A tryptophan on a beta strand, with glutamates nearby, marks the site where a nanobody is modeled against a glyoxalase/fosfomycin resistance/dioxygenase domain-containing protein from a Chloroflexota bacterium. All structures and effects on binding here are computed, and none has been tested by experiment.

Target sequence: MSDEHAPGLGPVMAFTAKRAEVVRFYTEIAGLKAETEPDATWLAAENAQLVVHDPDDRQTEPDVRGQRGFVLWFGIDDVATAYARAKAAGWAIGEFHGDYFFARDPDGRYVGIHANEEHGHGHDH

Starting nanobody, the first parent sequence: QVQLVESGGALVQPGGSLRLSCAASGFTYRIFSSRWYRQAPGKEREWVAGMDNIMGTTSYEDSVKGRFTISRDDARNTVYLQMNSLKPEDTAVYYCNVLSRTFYWGQGTQVTVSS

Predicted starting complex, target first:
Amino acid sequence: MSDEHAPGLGPVMAFTAKRAEVVRFYTEIAGLKAETEPDATWLAAENAQLVVHDPDDRQTEPDVRGQRGFVLWFGIDDVATAYARAKAAGWAIGEFHGDYFFARDPDGRYVGIHANEEHGHGHDH
Amino acid sequence: QVQLVESGGALVQPGGSLRLSCAASGFTYRIFSSRWYRQAPGKEREWVAGMDNIMGTTSYEDSVKGRFTISRDDARNTVYLQMNSLKPEDTAVYYCNVLSRTFYWGQGTQVTVSS
Repeated sequence: MSDEHAPGLGPVMAFTAKRAEVVRFYTEIAGLKAETEPDATWLAAENAQLVVHDPDDRQTEPDVRGQRGFVLWFGIDDVATAYARAKAAGWAIGEFHGDYFFARDPDGRYVGIHANEEHGHGHDH
Repeated sequence: QVQLVESGGALVQPGGSLRLSCAASGFTYRIFSSRWYRQAPGKEREWVAGMDNIMGTTSYEDSVKGRFTISRDDARNTVYLQMNSLKPEDTAVYYCNVLSRTFYWGQGTQVTVSS
């Protein structure tokens, strides 16, 4: 029962050498609220989440952080099975991180897949 | 009803430790990132520590590096700030902020470091 959450869109992720300027664009033009941290800025509207990283973020695979477009994140319940399927199809990028992995879709777009966490489930075993 | 409730603020002597808690309830979306801010009287609010809840990375304001640790407990749906080696300049109201569907704020908890 605790694994019945539908897949969902997580943060839209981007990498940029112009973080302050990009953040200003989204706050001024799209009206997003922002919380700026040393290496990233998190932005939100009511149903949209965006994170903007500097291009040297060491936690992200080099191919992904070199991407100039947006990386979509999707939260799913069974990340390990999704990784195995993606790897078998040649879509997985880099390593399985246990709770997430990166992939390219068949048309070359970068995607992050993460585990759903139990923030709204309380004590789930 | 989405709710964040901070707790753990207290009066402590310099060199002491406190653990702040930020209990989240009523969320239907995953928490994507978490952070703590603090605000001393007459000063602007300042960011203290942050966490990417997906990838697990953490970051800290320079003056608290090595003394403060942000963490979380998934089973309790709670974000923590462990504060060690407290100094008088750490005196402030501490606020928890999380990004889920949007940003949510707690009400704040007072930390006072005084002899």

Numbering runs sequentially along each chain, not by an antibody scheme. Mutations are always in the binder, and each trial is compared with the parent sequence, the best design so far.

Trial 1. Binder Phe32, in CDR1, rests against target Gly10, Pro11, Gln49 and His114, while Ser100, in CDR3, grazes Gln49. How would F32G and S100H change the interaction?

Result: They are predicted to weaken it greatly. Gly32 and His100 make only glancing contacts, the pose shifts, and binder Arg30 and Arg101 lose hydrogen bonds. Removing the ring probably leaves a gap, though His100 may contribute.

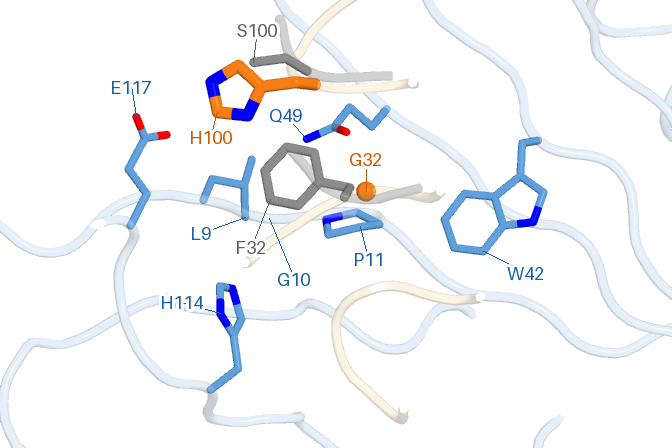
F32G and S100H near target Pro11 and Gln49, with old side chains gray, new ones orange and target residues blue. The close-ups each come from a single predicted structure, whose polar contacts are dashed; the text goes by what most predictions agree on, which may be fewer bonds.

Trial 2. Binder Ser33 lies against the target's tryptophan, Trp42, next to Phe32 on the Gly10–Pro11 loop. Do F32T and S33A give better affinity than the parent sequence?

Result: No, predicted affinity is poorer. Ala33 still meets target Trp42, and Thr32 hydrogen-bonds to Gln49 but leaves the loop. A polar bond seems a poor substitute for the ring's broad coverage.

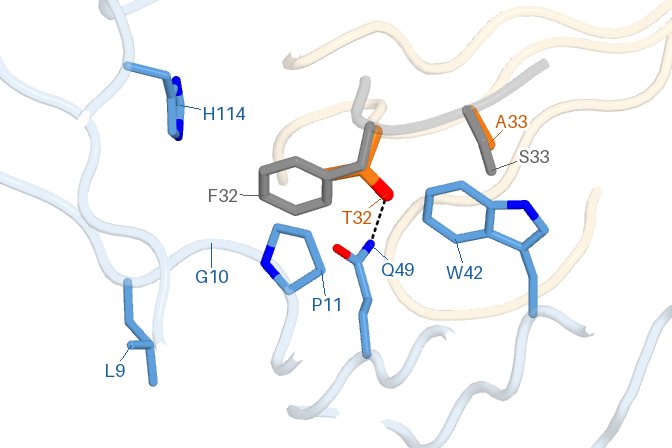
F32T and S33A beside target Pro11, Trp42 and Gln49.

Trial 3. In CDR2, Asp52 touches target Trp42, and Ile54 nestles among Pro11, Trp73 and His114. What do D52L and I54N do to binding?

Result: They sharply erode predicted binding, and the binder cannot be placed reliably. An amide may suit the ring-lined patch poorly, or losing the aspartate may matter more.

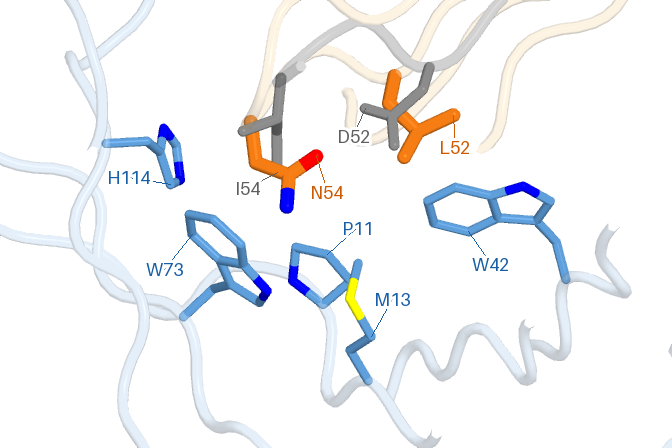
D52L and I54N with target Pro11, Trp42, Trp73 and His114.

Trial 4. Binder Asn53 has no lasting contact. Arg101 hydrogen-bonds to target Asn47 and, through its backbone, to Gln49. How would N53H and R101T change the interaction?

Result: They are expected to strengthen it, and both enter the parent sequence. Thr101 keeps the backbone bond but gives up target Asn47, and binder His53 finds no steady partner. The contacts do not explain the gain.

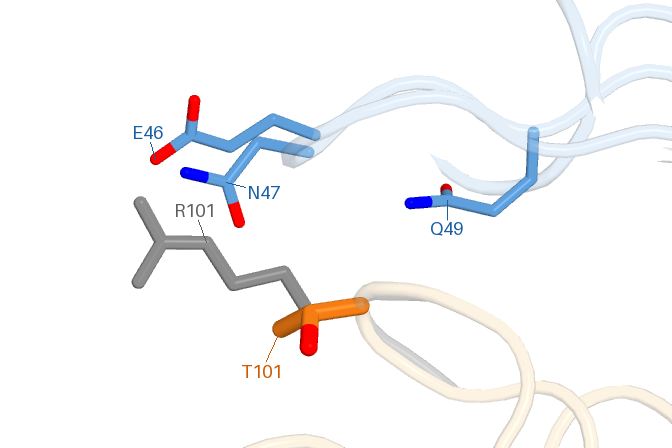
R101T beside target Glu46, Asn47 and Gln49.

Trial 5. Binder Tyr29 brushes target Leu9, and Thr101 bonds to Gln49 through its backbone. Do Y29F and T101N improve affinity?

Result: No, predicted affinity is about equal, so the parent sequence stays. Phe29 has no steady contact, and Asn101 retains the bond, plausibly because a backbone interaction depends little on the side chain.

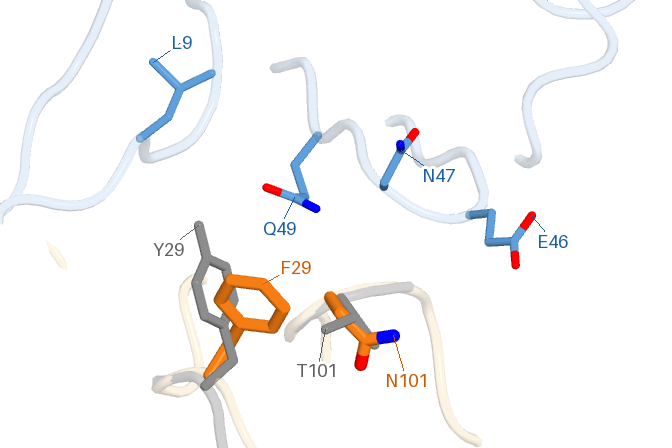
Y29F and T101N with target Leu9, Asn47 and Gln49.

Trial 6. Binder Thr57 meets target Gln59, while Phe103, in CDR3, spans Lys33 to Glu35 and Trp42 to Ala44. What do T57I and F103S do to binding?

Result: They erode it severely in the prediction, leaving no dependable pose. Serine cannot cover adjacent strands as a ring does, which is the likelier cause, although T57I is not tested alone.

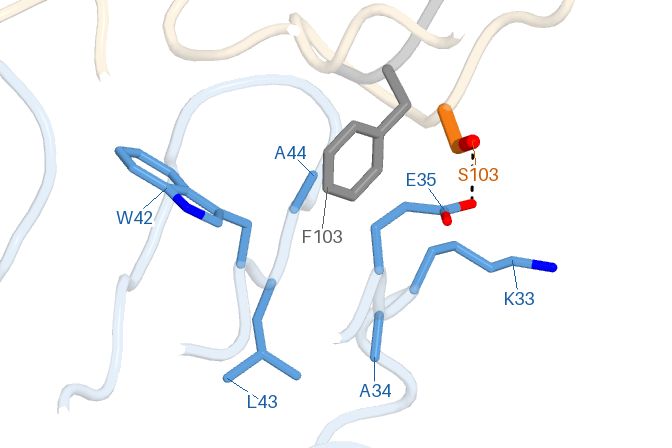
F103S over target Lys33 to Glu35 and Trp42 to Ala44.

Trial 7. Binder Ile54 contacts target Pro11, Trp73 and His114, and Met55 lies against Trp73, Tyr100 and Phe102. How would I54F and M55L change the interaction?

Result: They are predicted to weaken it greatly. Phe54 keeps the same partners, while Leu55 trades target Phe102 for Met13. This aromatic patch may demand a particular shape as well as hydrophobicity, and flexible methionine may fit it better than branched leucine.

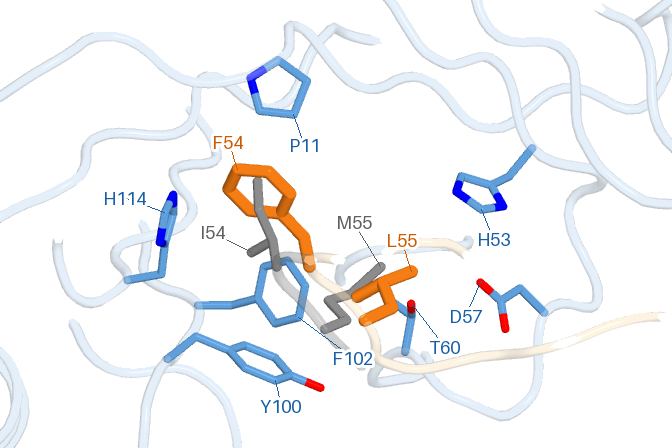
I54F and M55L near target Pro11, Tyr100, Phe102 and His114.

Trial 8. Binder Ser33 and Asp52 both touch target Trp42. Do S33A and D52N improve affinity?

Result: No, computed affinity is much poorer. Both new residues still reach target Trp42, though binder Tyr37 loses its close fit with target Glu35. The lost hydroxyl or charge may matter, but the contacts explain little of so large a drop.

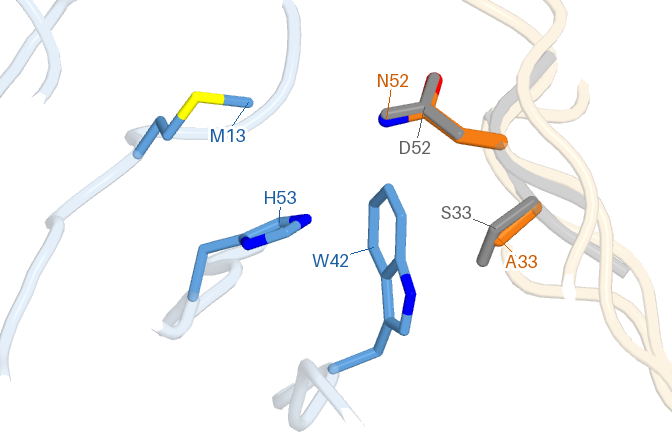
S33A and D52N near target Trp42 and His53.

Trial 9. Binder Arg35 forms a salt bridge with target Glu37 and lies along Glu35 and Trp42. Thr101 has its backbone bond to Gln49. What do R35D and T101L do to binding?

Result: Predicted binding falls steeply, with no credible pose. Aspartate would put negative charge beside the target's glutamates. Position 101 has accepted varied side chains, so the charge reversal is the stronger suspect.

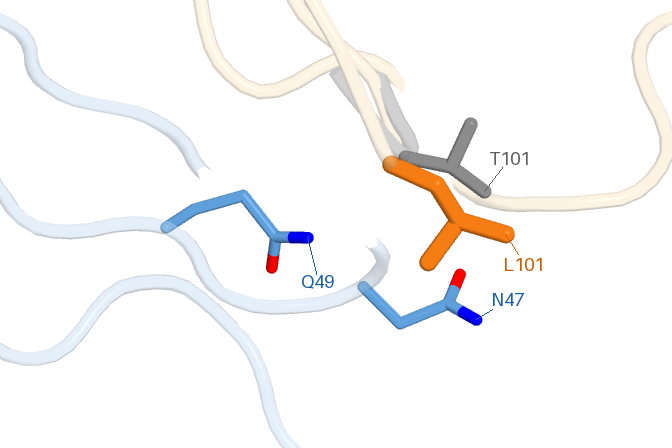
T101L near target Asn47 and Gln49, with the variant laid onto the earlier design's pose.

Trial 10. Binder Tyr29 skims target Leu9, and Gly56 has no steady partner. How would Y29W and G56L change the interaction?

Result: They likely would not change it, according to the prediction, and neither is kept. Trp29 and Leu56 only graze target Leu9 and Asp99, respectively. Both positions appear too peripheral for added bulk to help.

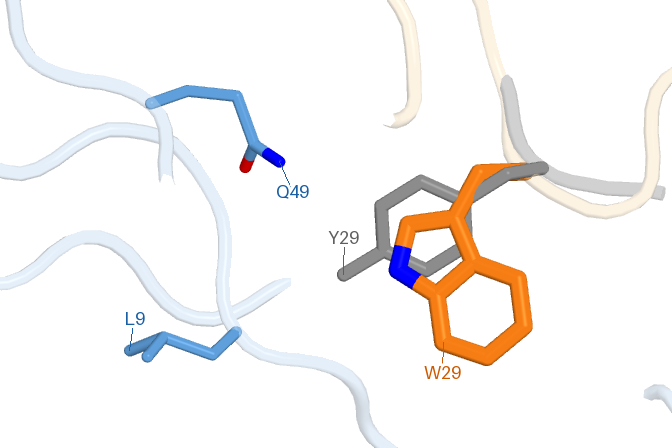
Y29W with target Leu9 and Gln49.

Trial 11. Binder Ser34 lightly touches target Glu37, the salt-bridge partner of Arg35. Do S34F and R35S improve affinity?

Result: No, predicted affinity is far poorer, and no trustworthy pose emerges. Serine cannot supply the salt bridge, and a bulky Phe34 might also disturb the nanobody's fold.

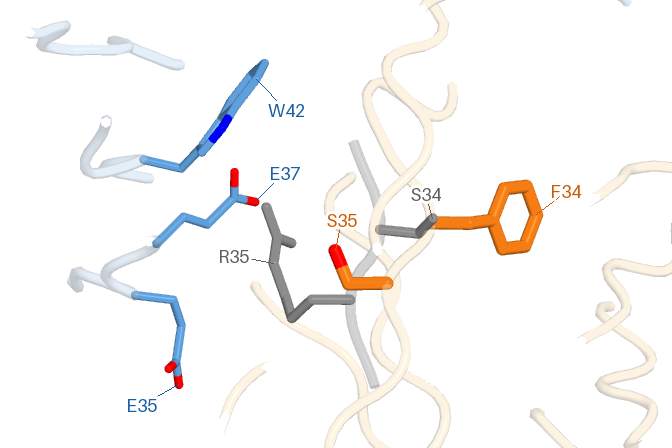
S34F and R35S by target Glu35, Glu37 and Trp42.

Trial 12. Binder Ser33 sits against target Trp42, and Thr57 against Gln59. What do S33F and T57K do to binding?

Result: They heavily erode modeled binding. Yet Lys57 gains a salt bridge to target Asp39, and Phe33 reaches Glu37 as well as Trp42. Binder Tyr37 loses its packing against target Glu35, so the large ring may be displacing its neighbors.

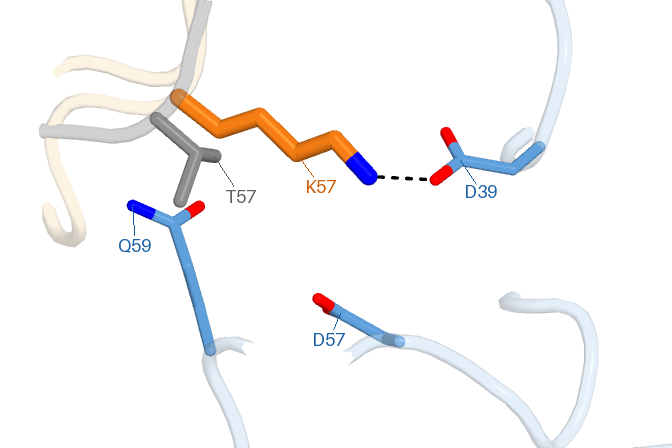
T57K among target Asp39, Asp57 and Gln59.

Trial 13. Binder Phe32 covers target Gly10 and Pro11, and Ile54 contacts Pro11, Trp73 and His114. How would F32S and I54F change the interaction?

Result: They are expected to weaken it. Ser32 hydrogen-bonds to target Gln49 and Phe54 extends to Gly10, but binder Thr101 loses its backbone bond, and Arg35 and Tyr37 fit less closely against target Glu35. A ring at 54 apparently cannot replace the one at 32.

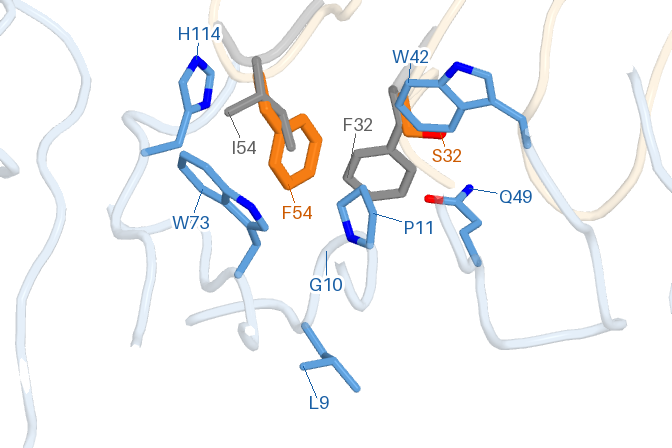
F32S and I54F around target Gly10, Pro11, Gln49 and Trp73.

Trial 14. Binder Arg30 leans on target His114 and hydrogen-bonds to the Ala115 backbone, while Ser33 touches Trp42. Do R30H and S33Y improve affinity?

Result: No, predicted affinity is much poorer. His30 moves to target Asn116 and Glu117, and Tyr33 hydrogen-bonds to Glu37. As with Phe33, binder Tyr37 loses packing on target Glu35, again suggesting crowding, though His30 may share the blame.

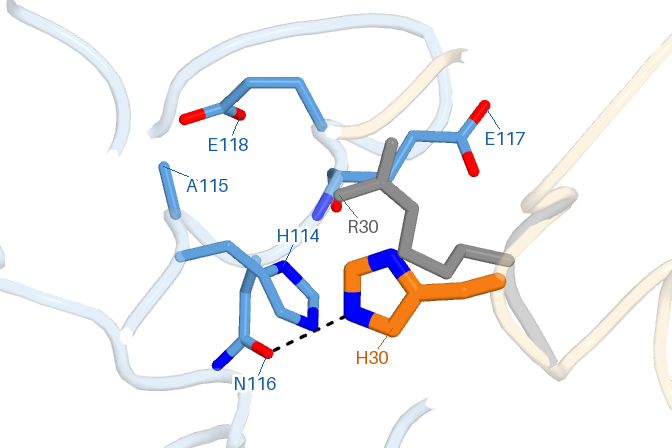
R30H along target His114 to Glu118.

Trial 15. Binder Arg35 pairs with target Glu37, and both it and Asp52 touch Trp42. What do R35K and D52M do to binding?

Result: They badly erode predicted binding, and the pose becomes uncertain. Lysine keeps the charge but lacks arginine's flat, multiply hydrogen-bonding tip. That may matter, but so may the loss of Asp52.

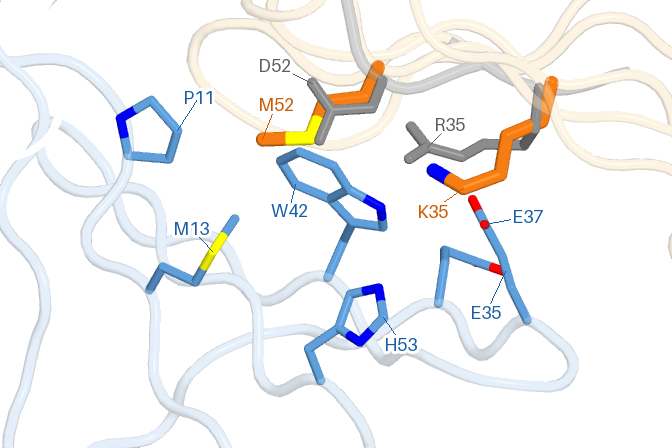
R35K and D52M near target Glu35, Glu37 and Trp42.

Trial 16. With binder Ser33 and Asp52 against target Trp42, how would S33T and D52E change the interaction?

Result: They are predicted to weaken it. Both still touch target Trp42, and binder Met55 gains contact with target Gln59. Hydroxyl and charge are preserved, so the added size may be what this spot resists.

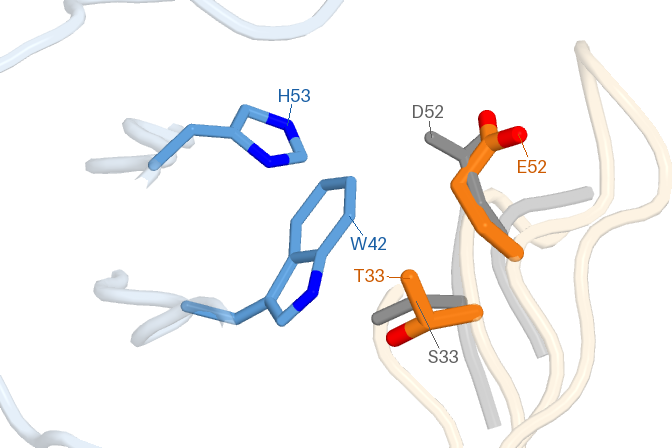
S33T and D52E beside target Trp42 and His53.

Trial 17. Binder Thr102 brushes target Ala44 and Ala45, and Phe103 spreads across the strands bearing Glu35 and Trp42. Do T102V and F103I improve affinity?

Result: No, computed affinity is far poorer. Val102 settles against target Ala45, but Ile103 retains only Lys33 and Glu35, losing the Trp42 strand. A flat ring seems to bridge this surface better than a branched chain.

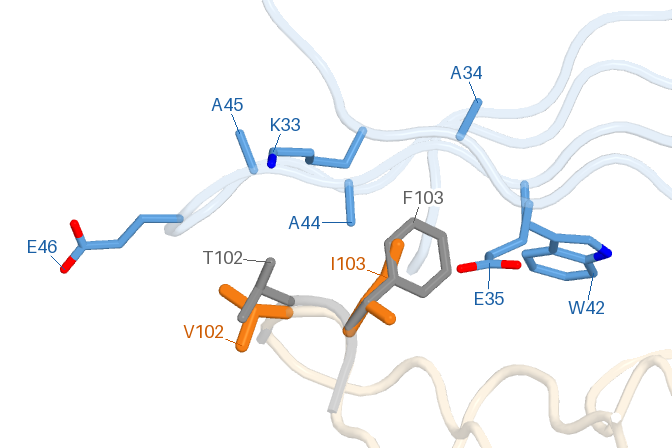
T102V and F103I near target Lys33, Glu35, Trp42 and Ala45.

Trial 18. Binder Arg30 contacts target His114 and the Ala115 backbone, while Ser59, in CDR2, skims Glu37 and Asp39. What do R30S and S59V do to binding?

Result: They boost predicted binding, and both join the parent sequence. Val59 fits against target Pro38 and Asp39. Ser30 only grazes Glu117 and His119, but binder Ile31 gains a backbone hydrogen bond to target Glu117. Either the new packing or that bond could account for the gain.

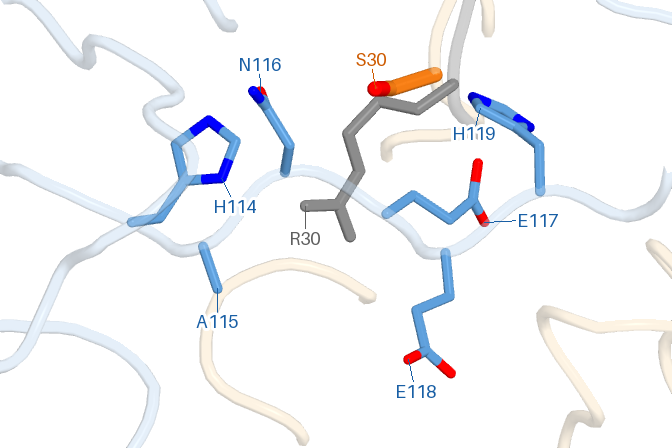
R30S along target His114 to His119.

Trial 19. Binder Ser33 touches target Trp42, and Asn97 lies at the edge of Glu35. How would S33N and N97D change the interaction?

Result: They are expected to weaken it greatly, leaving no reliable pose. Asp97 would bring like charge near target Glu35, and Asn33 may be too large for its space.

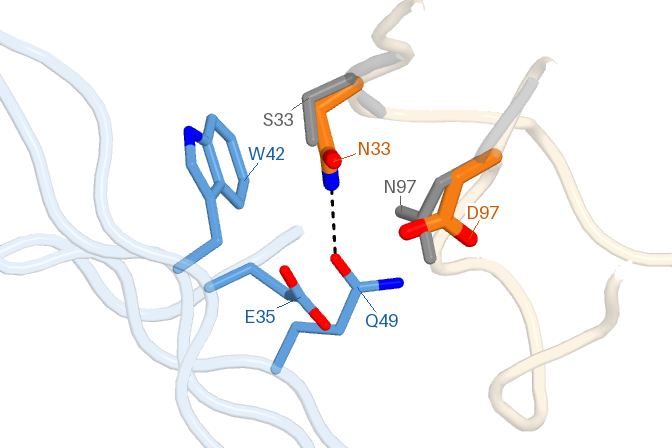
S33N and N97D with target Glu35, Trp42 and Gln49.

The best design comes from trial 18 and carries R30S, N53H, S59V and R101T. It is predicted to bind better than the starting nanobody, with moderate confidence in the modeled interface.

Final sequence: QVQLVESGGALVQPGGSLRLSCAASGFTYSIFSSRWYRQAPGKEREWVAGMDHIMGTTVYEDSVKGRFTISRDDARNTVYLQMNSLKPEDTAVYYCNVLSTTFYWGQGTQVTVSS

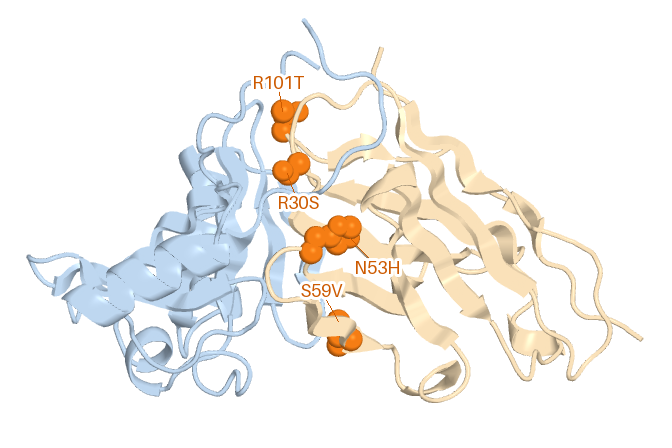
The final complex, with the target pale blue, the binder pale orange and side chains that differ from the start as orange spheres.

Because mutations come in pairs, preferences at single positions remain inferences. The predictions favor a binder that surrounds target Trp42 with small Ser33, short acidic Asp52, Leu99 and the ring of Phe103. Target Glu35 and Glu37 are met by binder Arg35, with hydrogen bonds from framework Tyr37 and Trp47. Binder Phe32 covers the target's Gly10–Pro11 loop, while Ile54 and Met55 provide hydrophobic shapes suited to the patch around target Trp73.

At the rim, the predictions favor valine at binder position 59 against target Pro38, together with serine at 30. The CDR3 backbone bonds to target Gln49 with arginine, threonine or asparagine at 101, and position 29 tolerates different aromatic rings. They disfavor removing the rings at 32 or 103, enlarging 33, replacing Arg35 or Asp52, reshaping 54 and 55, and adding acidic side chains beside the target's Glu35 and Glu37, even where a variant gains a hydrogen bond or salt bridge elsewhere.